Designing a minibinder against a bacterial luciferase domain-containing protein

The target is a luciferase domain-containing protein from bacteria.

Target sequence: MSVKGAQVRITQSVTSWAGVTVQPHRFGGVEYVIGKREVGHIHGDHMVDIPFPKKVRDVLVAEGRAQPHHLLPETGWISFYLWQEEDVENAIALFRESYKIAQKQKSKSLEV

Starting binder sequence: SAERERMIKRLYEIANEGAKKGLSFEEVKKLINQALKEEYPDDDPDQEVVKVAEDLLVIYAILHQ

Predicted starting complex, target first:
């Protein structure tokens, strides 16, 4: 499973969002952060891992939009695999949902 | 925080004791996930704790293939 160029394309989209920076992730991947909160990360062109509150994760899994995280199924993290072209946009949509949650938390911290 | 540091130490202990006892990857994965569920039953997990948990499981899988 992989979609050629997915890491570059997803990174271009996600880093265009206000406040998002990129850091290395193990095995040649990258992670996207806002402040100190990770929005999620990508492993090459083949899968993404994204944090959510458990209730949001449960909804996403029930809707068939993601699977429980491949190592940490008892958390709110999801795994989403890139099999075909439209999965790139589906992954970006998932990152955007995580970004919205992280953005709210950043706004609260800055009001101090 | 003190709670973060205690949880990280607990995760290292689970992995280290698992290695000493010869536990399989699946057994250690189950123990680590159980510990996370106990600490974070309804809340978003502390992301530093989650990163340590993921890294320990990756390392354990590599060492016990």
């Amino acid at each position: 499973m992989s979609v050629k160029g997915a890491q570059v394309r997803i990174t271009q989209s996600v880093t265009s969002w206000a406040g998002v920076t990129v850091q290395p992730h193990r095995f040649g991947g990258v992670e996207y952060v806002i402040g100190k909160r990770e929005v999620g990360h990508i492993h090459g062109d083949h899968m993404v891992d994204i944090p959510f509150p458990k209730k949001v994760r449960d909804v996403l899994v029930a809707e068939g939009r993601a699977q429980p995280h491949h190592l940490l199924p008892e958390t709110g993290w999801i795994s989403f695999y890139l099999w075909q072209e439209e999965d790139v946009e589906n992954a970006i949509a998932l990152f955007r949902e995580s970004y919205k949650i992280a953005q709210k938390q950043k706004s609260k911290s800055l009001e101090v | 925080s003190a709670e973060r540091e205690r949880m990280i130490k607990r995760l290292y202990e689970i992995a280290n004791e698992g290695a000493k006892k010869g536990l399989s990857f699946e057994e250690v994965k189950k123990l680590i996930n159980q510990a996370l569920k106990e600490e974070y039953p309804d809340d978003d997990p502390d992301q530093e704790v989650v990163k340590v948990a993921e890294d320990l499981l990756v390392i354990y899988a590599i060492l016990h293939q």

All structures here, and the effect of every sequence change, are computed predictions rather than measurements.

1. In the starting binder, K29 on helix 2 touches target L71 and hydrogen-bonds to the H70 backbone. E54 on helix 3 pairs with target R26 and hydrogen-bonds to H69, but lies near the like-charged D49. Is K29→M + E54→Y tolerated without loss of affinity? Yes, predicted affinity even improves, and this becomes the current lead. M29 stays against L71, while Y54 meets target F27, H69 and L71 and hydrogen-bonds to H43. Uncharged side chains probably suit this greasy patch, though the credit cannot be divided between them.

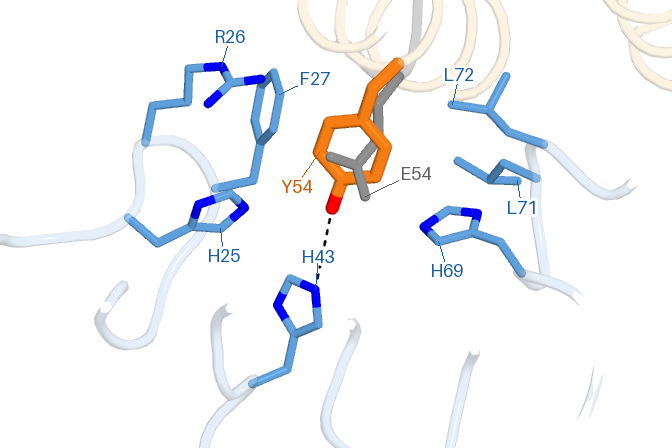
E54→Y near target F27, H43, H69 and L71, with the old side chain gray, the new one orange and target residues blue. These views use one predicted model apiece and draw its polar contacts as dashes; the discussion ignores those that don't recur across predictions.

2. Binder Y40, in the loop between helices 2 and 3, hydrogen-bonds through its backbone to target K54. What happens to binding in the Y40→E variant? It likely stays put, and the current lead is kept. E40 makes no lasting contact, while binder D44 trades its hold on target P53 and K54 for a salt bridge to R37. The ring at position 40 seems dispensable.

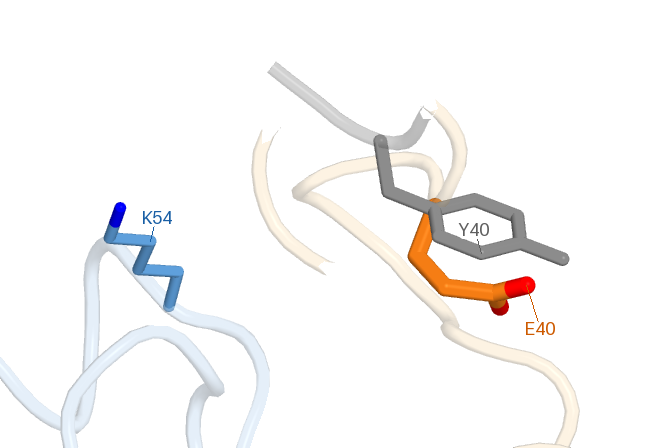
Y40→E beside target K54.

3. Binder L36 on helix 2 grazes target L72 and T75, while Y54 lies against F27, H69 and L71. How should we rate L36→D + Y54→H? Very harmful to predicted binding. H54 retains only F27, and D36 makes just glancing contacts, including one with the acidic target E74. The smaller ring may cover the patch poorly, or a charge may be unwelcome at position 36.

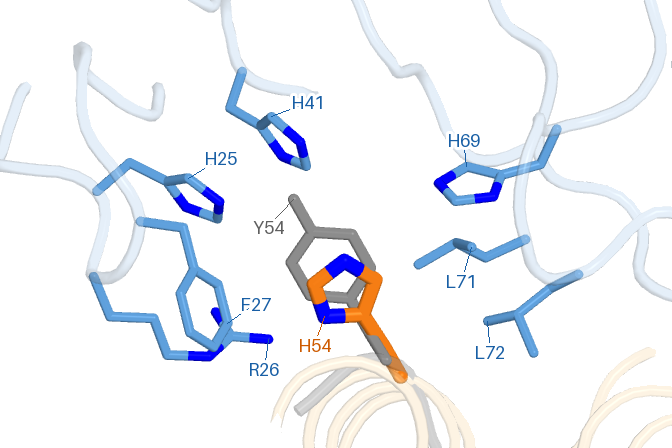
Y54→H near target F27, H69 and L71.

4. Binder L57 on helix 3 rests against target L71. How does the L57→Y variant compare with the current lead? It is predicted to bind far more weakly. No reliable bound arrangement emerges, so there are no new contacts to read. A large ring with a polar tip may not fit where leucine meets leucine.

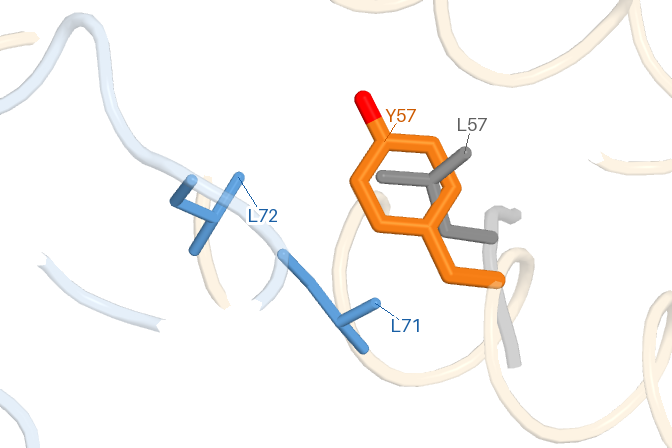
L57→Y beside target L71 and L72.

5. Binder N33 on helix 2 hydrogen-bonds to the backbone of target L71 and E74 and nestles against L72, P73 and E74. Is N33→W tolerated? No, much of the predicted affinity is lost, and the binder's placement becomes uncertain. Tryptophan is probably too bulky here, and it cannot reproduce the hydrogen bonding of a compact amide.

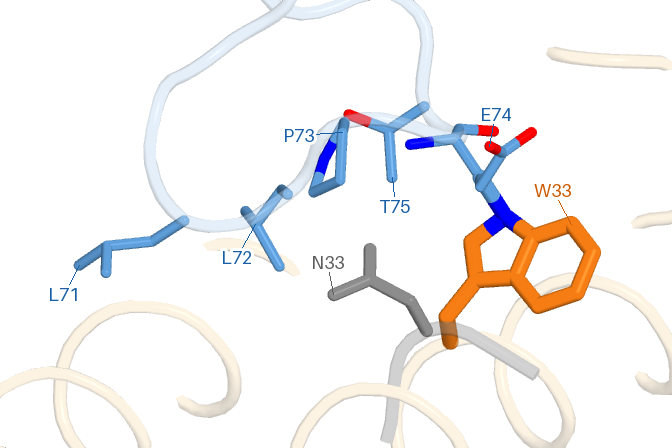
N33→W at the target loop from L71 to T75.

6. Binder N33 still grips the backbone of that target loop. What happens to binding with N33→E? It likely falls steeply, again without a dependable model of the complex. Glutamate cannot donate hydrogen bonds, and it would bring negative charge toward target E74. With bulk and charge both faring badly, asparagine's size and bonding pattern appear to matter.

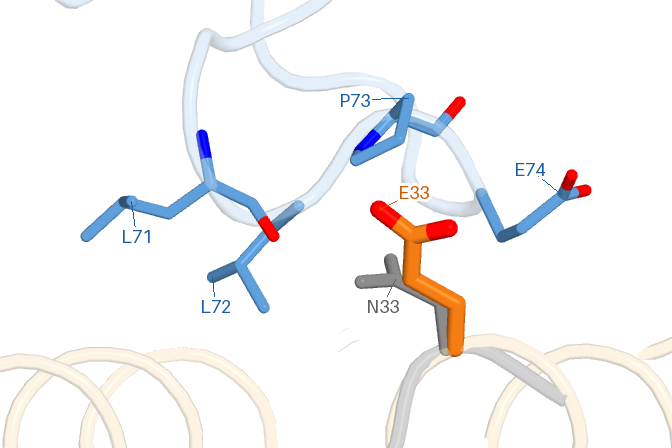
N33→E laid onto the earlier design's pose, beside target L71, L72, P73 and E74.

7. Binder P41, in the loop, only brushes target K54. How does P41→A rate? Beneficial, most likely, and it joins the current lead. The backbone hydrogen bond to K54 passes from binder Y40 to A41, and binder P45 and V50 gain contact with target T75, with P45 also reaching K54. Binder Q47 lets go of target E38. Removing proline's ring may free the loop to settle more comfortably.

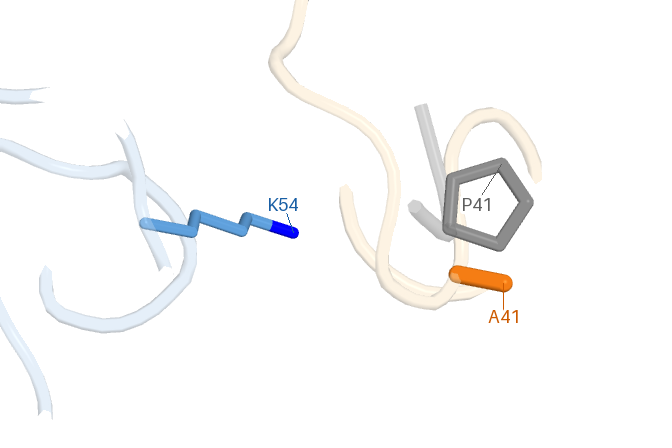
P41→A beside target K54.

8. Binder D44, in the loop, touches target P53 and hydrogen-bonds to the K54 backbone, while V50 on helix 3 sits against T75 and W77. How does D44→F + V50→L compare with the current lead? Modelled binding is far weaker. F44 spreads over target R37, P51, F52 and P53, but the loop's hydrogen bonds to K54 disappear, and L50 keeps only W77. Either mutation could be responsible, but added nonpolar contact seems a poor trade for what is lost.

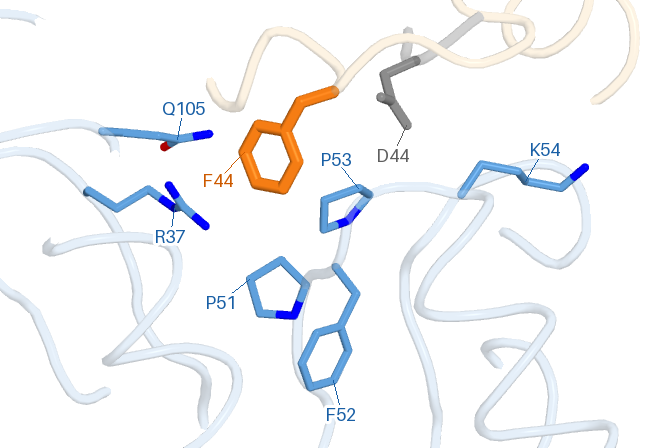
D44→F among target R37, P51, F52, P53 and K54.

9. Return to binder L57, which leans on target L71. Is L57→P tolerated? No, predicted affinity drops sharply, and no trustworthy complex is found. Proline lacks the backbone NH that a helix needs, so it probably distorts helix 3 as well as removing leucine's contact.

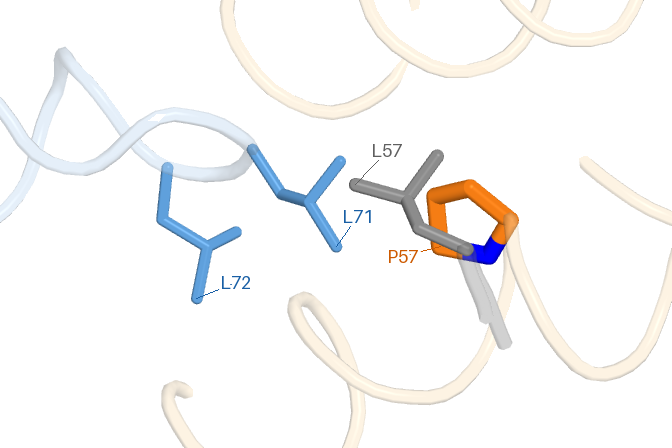
L57→P laid onto the earlier design's pose, near target L71 and L72.

10. Binder K37 on helix 2 lies against target E74. What happens to binding in the K37→D variant? It likely goes down a long way. D37 forms a salt bridge with target K54, but sits near the like-charged E74, and binder A41, D43 and D44 lose their hydrogen bonds to K54. Repulsion and a disturbed loop probably outweigh the new ion pair.

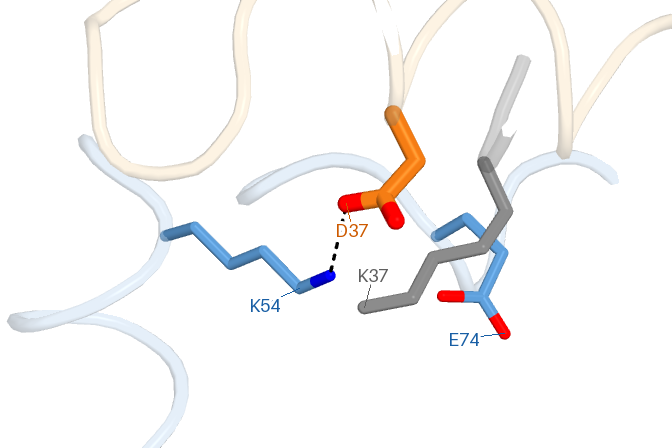
K37→D with target K54 and E74.

11. Binder D55 on helix 3 touches target R26 and F27 and forms a salt bridge with R26. How should we rate D55→E? Harmful, most likely. E55 keeps these same contacts, so they do not explain the decline. Farther away, binder D43 and P45 lose target K54, and V50 loses T75, hinting that the longer side chain nudges the binder out of position.

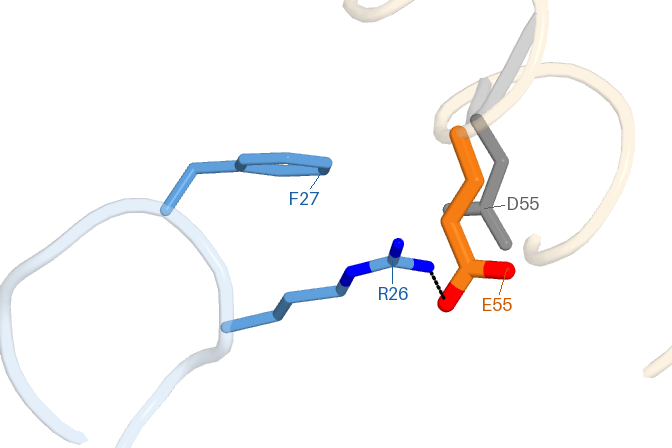
D55→E beside target R26 and F27.

12. Binder P45, in the loop, contacts target K54 and T75. How does the P45→L variant compare with the current lead? It is expected to bind more weakly. L45 keeps only T75, and binder A41, D43 and D44 no longer hydrogen-bond to K54. This proline may hold the loop in a useful shape.

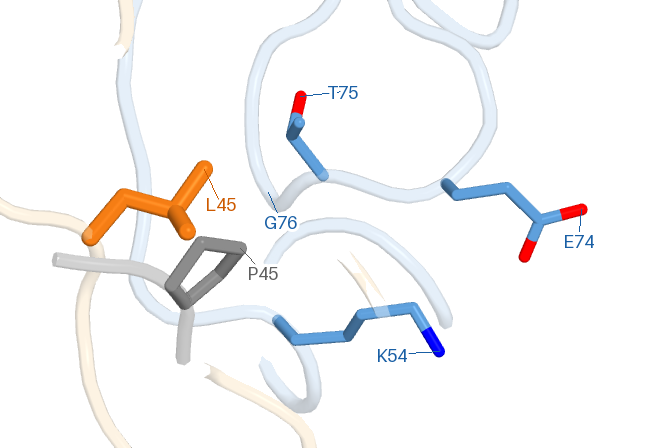
P45→L near target K54, E74, T75 and G76.

13. The backbone of binder D43 hydrogen-bonds to target K54, and binder V50 touches T75 and W77. Is D43→R + V50→F tolerated? No, the predicted loss of affinity is large, and the binder finds no convincing position. Arginine could repel K54, or phenylalanine could crowd the space valine fills; this trial cannot tell us which.

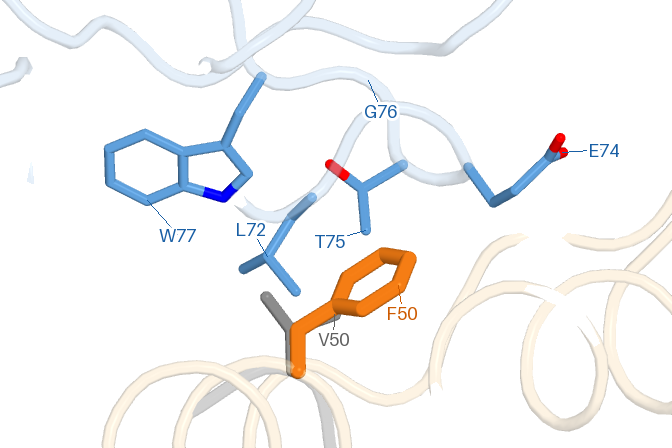
V50→F laid onto the earlier design's pose, near target L72, T75 and W77.

14. Binder D42, in the loop, only skims target K54, while binder L57 contacts L71. What happens to binding with D42→E + L57→K? It likely plunges, leaving the bound arrangement unresolved. Placing a charge against target L71 is the more plausible cause, given the other results at position 57, but D42→E is not tested alone.

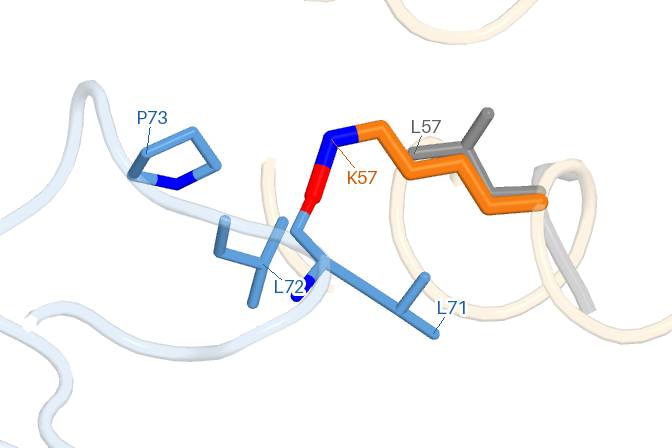
L57→K near target L71, L72 and P73.

15. Binder A53 on helix 3 sits just within reach of target L72. How does A53→L rate? Strongly harmful to predicted binding. L53 makes fuller contact with L72, but binder N33 loses both that residue and its hydrogen bond to the target E74 backbone. The larger side chain seems to prop the target loop away from N33.

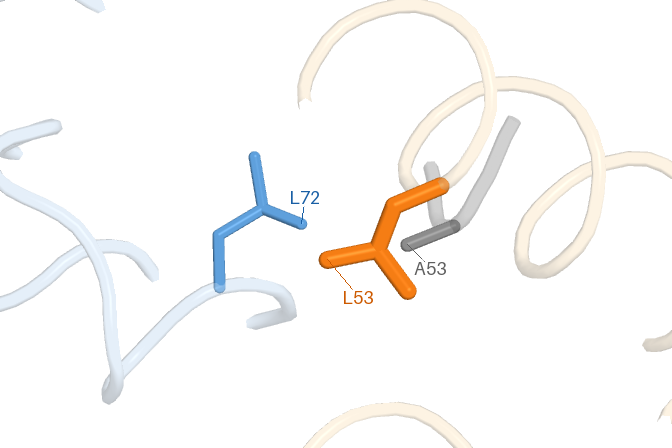
A53→L beside target L72.

16. Take binder L57 and its contact with target L71 again. How does the L57→A variant compare with the current lead? It is predicted to bind more weakly, though the drop is milder than with tyrosine or proline. A57 hardly reaches L71, and contact with target L72 shifts from binder N33 to A53. Alanine probably preserves the helix and avoids crowding, but leaves the space underfilled.

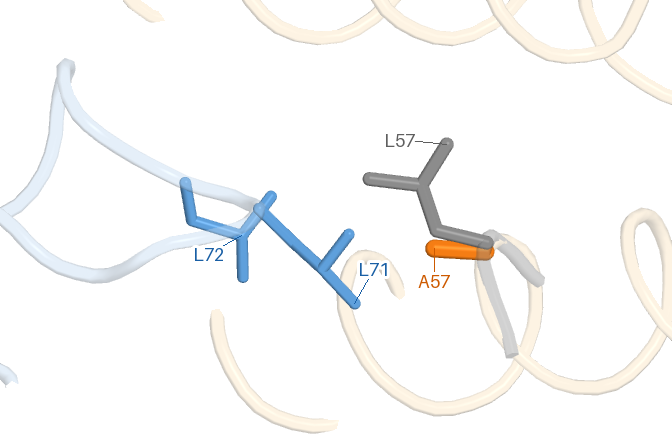
L57→A beside target L71 and L72.

17. Binder V50 meets target T75 and W77, while I62, later in helix 3, has no consistent contact with the target. Is V50→I + I62→G tolerated? No, predicted affinity is much reduced. I50 keeps W77 but loses T75, binder A41 and D43 release target K54, and G62 stays out of contact. Extra bulk at position 50 may displace the binder, or glycine may weaken its helix.

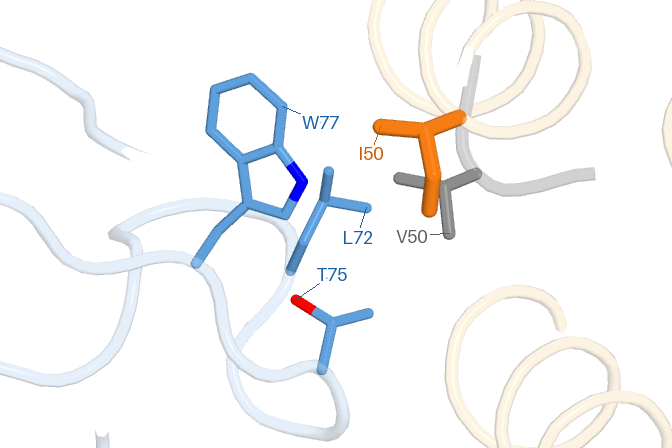
V50→I near target L72, T75 and W77.

18. Binder E3 on helix 1 makes no persistent contact with the target. What happens to binding in the E3→R variant? It likely goes up, and the mutation enters the current lead. R3 also stays clear of the target. Elsewhere, the backbone hydrogen bond to target K54 returns from binder A41 to Y40, D44 gains contact with K54, Q47 regains target E38, and P45 loses its contacts. Any effect is presumably indirect, and the contacts do not reveal its cause.

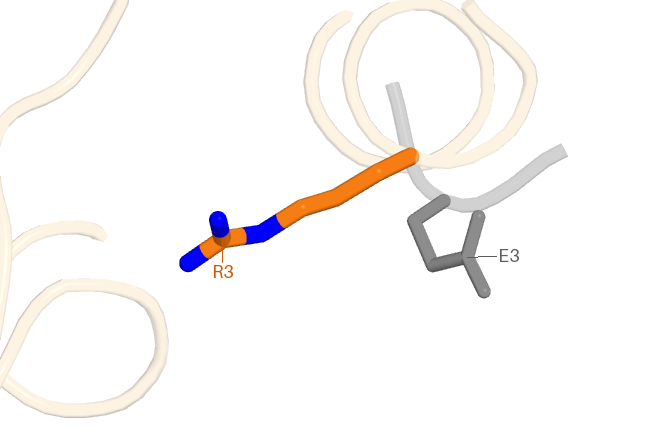
E3→R, with no target residue close enough to be drawn.

19. Binder Y40 hydrogen-bonds through its backbone to target K54, and binder Y54 covers F27, H69 and L71. How should we rate Y40→F + Y54→E? Harmful, most likely, so the current lead stands. F40 only grazes K54. E54 recovers its salt bridge to target R26 and hydrogen bond to H69, but gives up F27 and L71 and again lies near D49. Since position 40 tolerated glutamate earlier, losing the ring at 54 is the likelier cause.

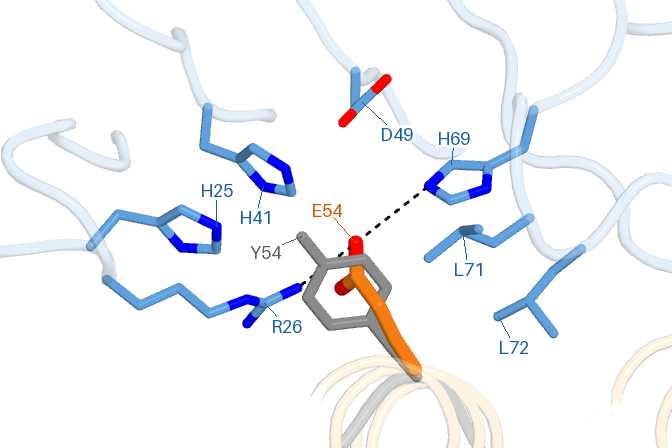
Y54→E near target R26, D49, H69 and L71.

The best design is the lead from trial 18, carrying E3→R + K29→M + P41→A + E54→Y. It is predicted to bind far better than the starting binder, with a confidently modelled interface.

Final binder sequence: SARRERMIKRLYEIANEGAKKGLSFEEVMKLINQALKEEYADDDPDQEVVKVAYDLLVIYAILHQ

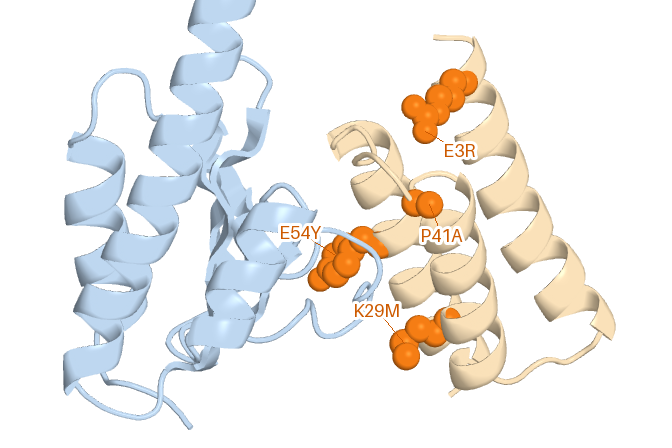
The final complex, with the target pale blue, the binder pale orange and side chains that differ from the start as orange spheres.

What, then, does this target want? The predictions favor a closely fitted nonpolar surface around its F27, L71 and L72, supplied by binder F25, M29, A53, Y54, L57 and V58. Position 57 does best with leucine and position 53 with a small side chain. Tyrosine looks preferable at 54, although it is never changed alone. Valine at 50, against target T75 and W77, is the cautious choice, since every larger replacement fares badly, always alongside another mutation.

Around that surface, the predictions favor asparagine at binder 33 to hydrogen-bond to the backbone of target L71 and E74, lysine at 37 beside E74, and the short aspartate at 55 to pair with R26. The binder loop does best with alanine at 41, proline at 45 and its hydrogen bonds to target K54 intact, while the side chain at 40 seems to matter little. Arginine at binder 3 is favored for reasons that remain unclear. The changes to avoid are extra bulk at 33, 53 or 57, negative charge near target E74, and proline within helix 3, along with new contacts that come at the cost of existing backbone hydrogen bonds.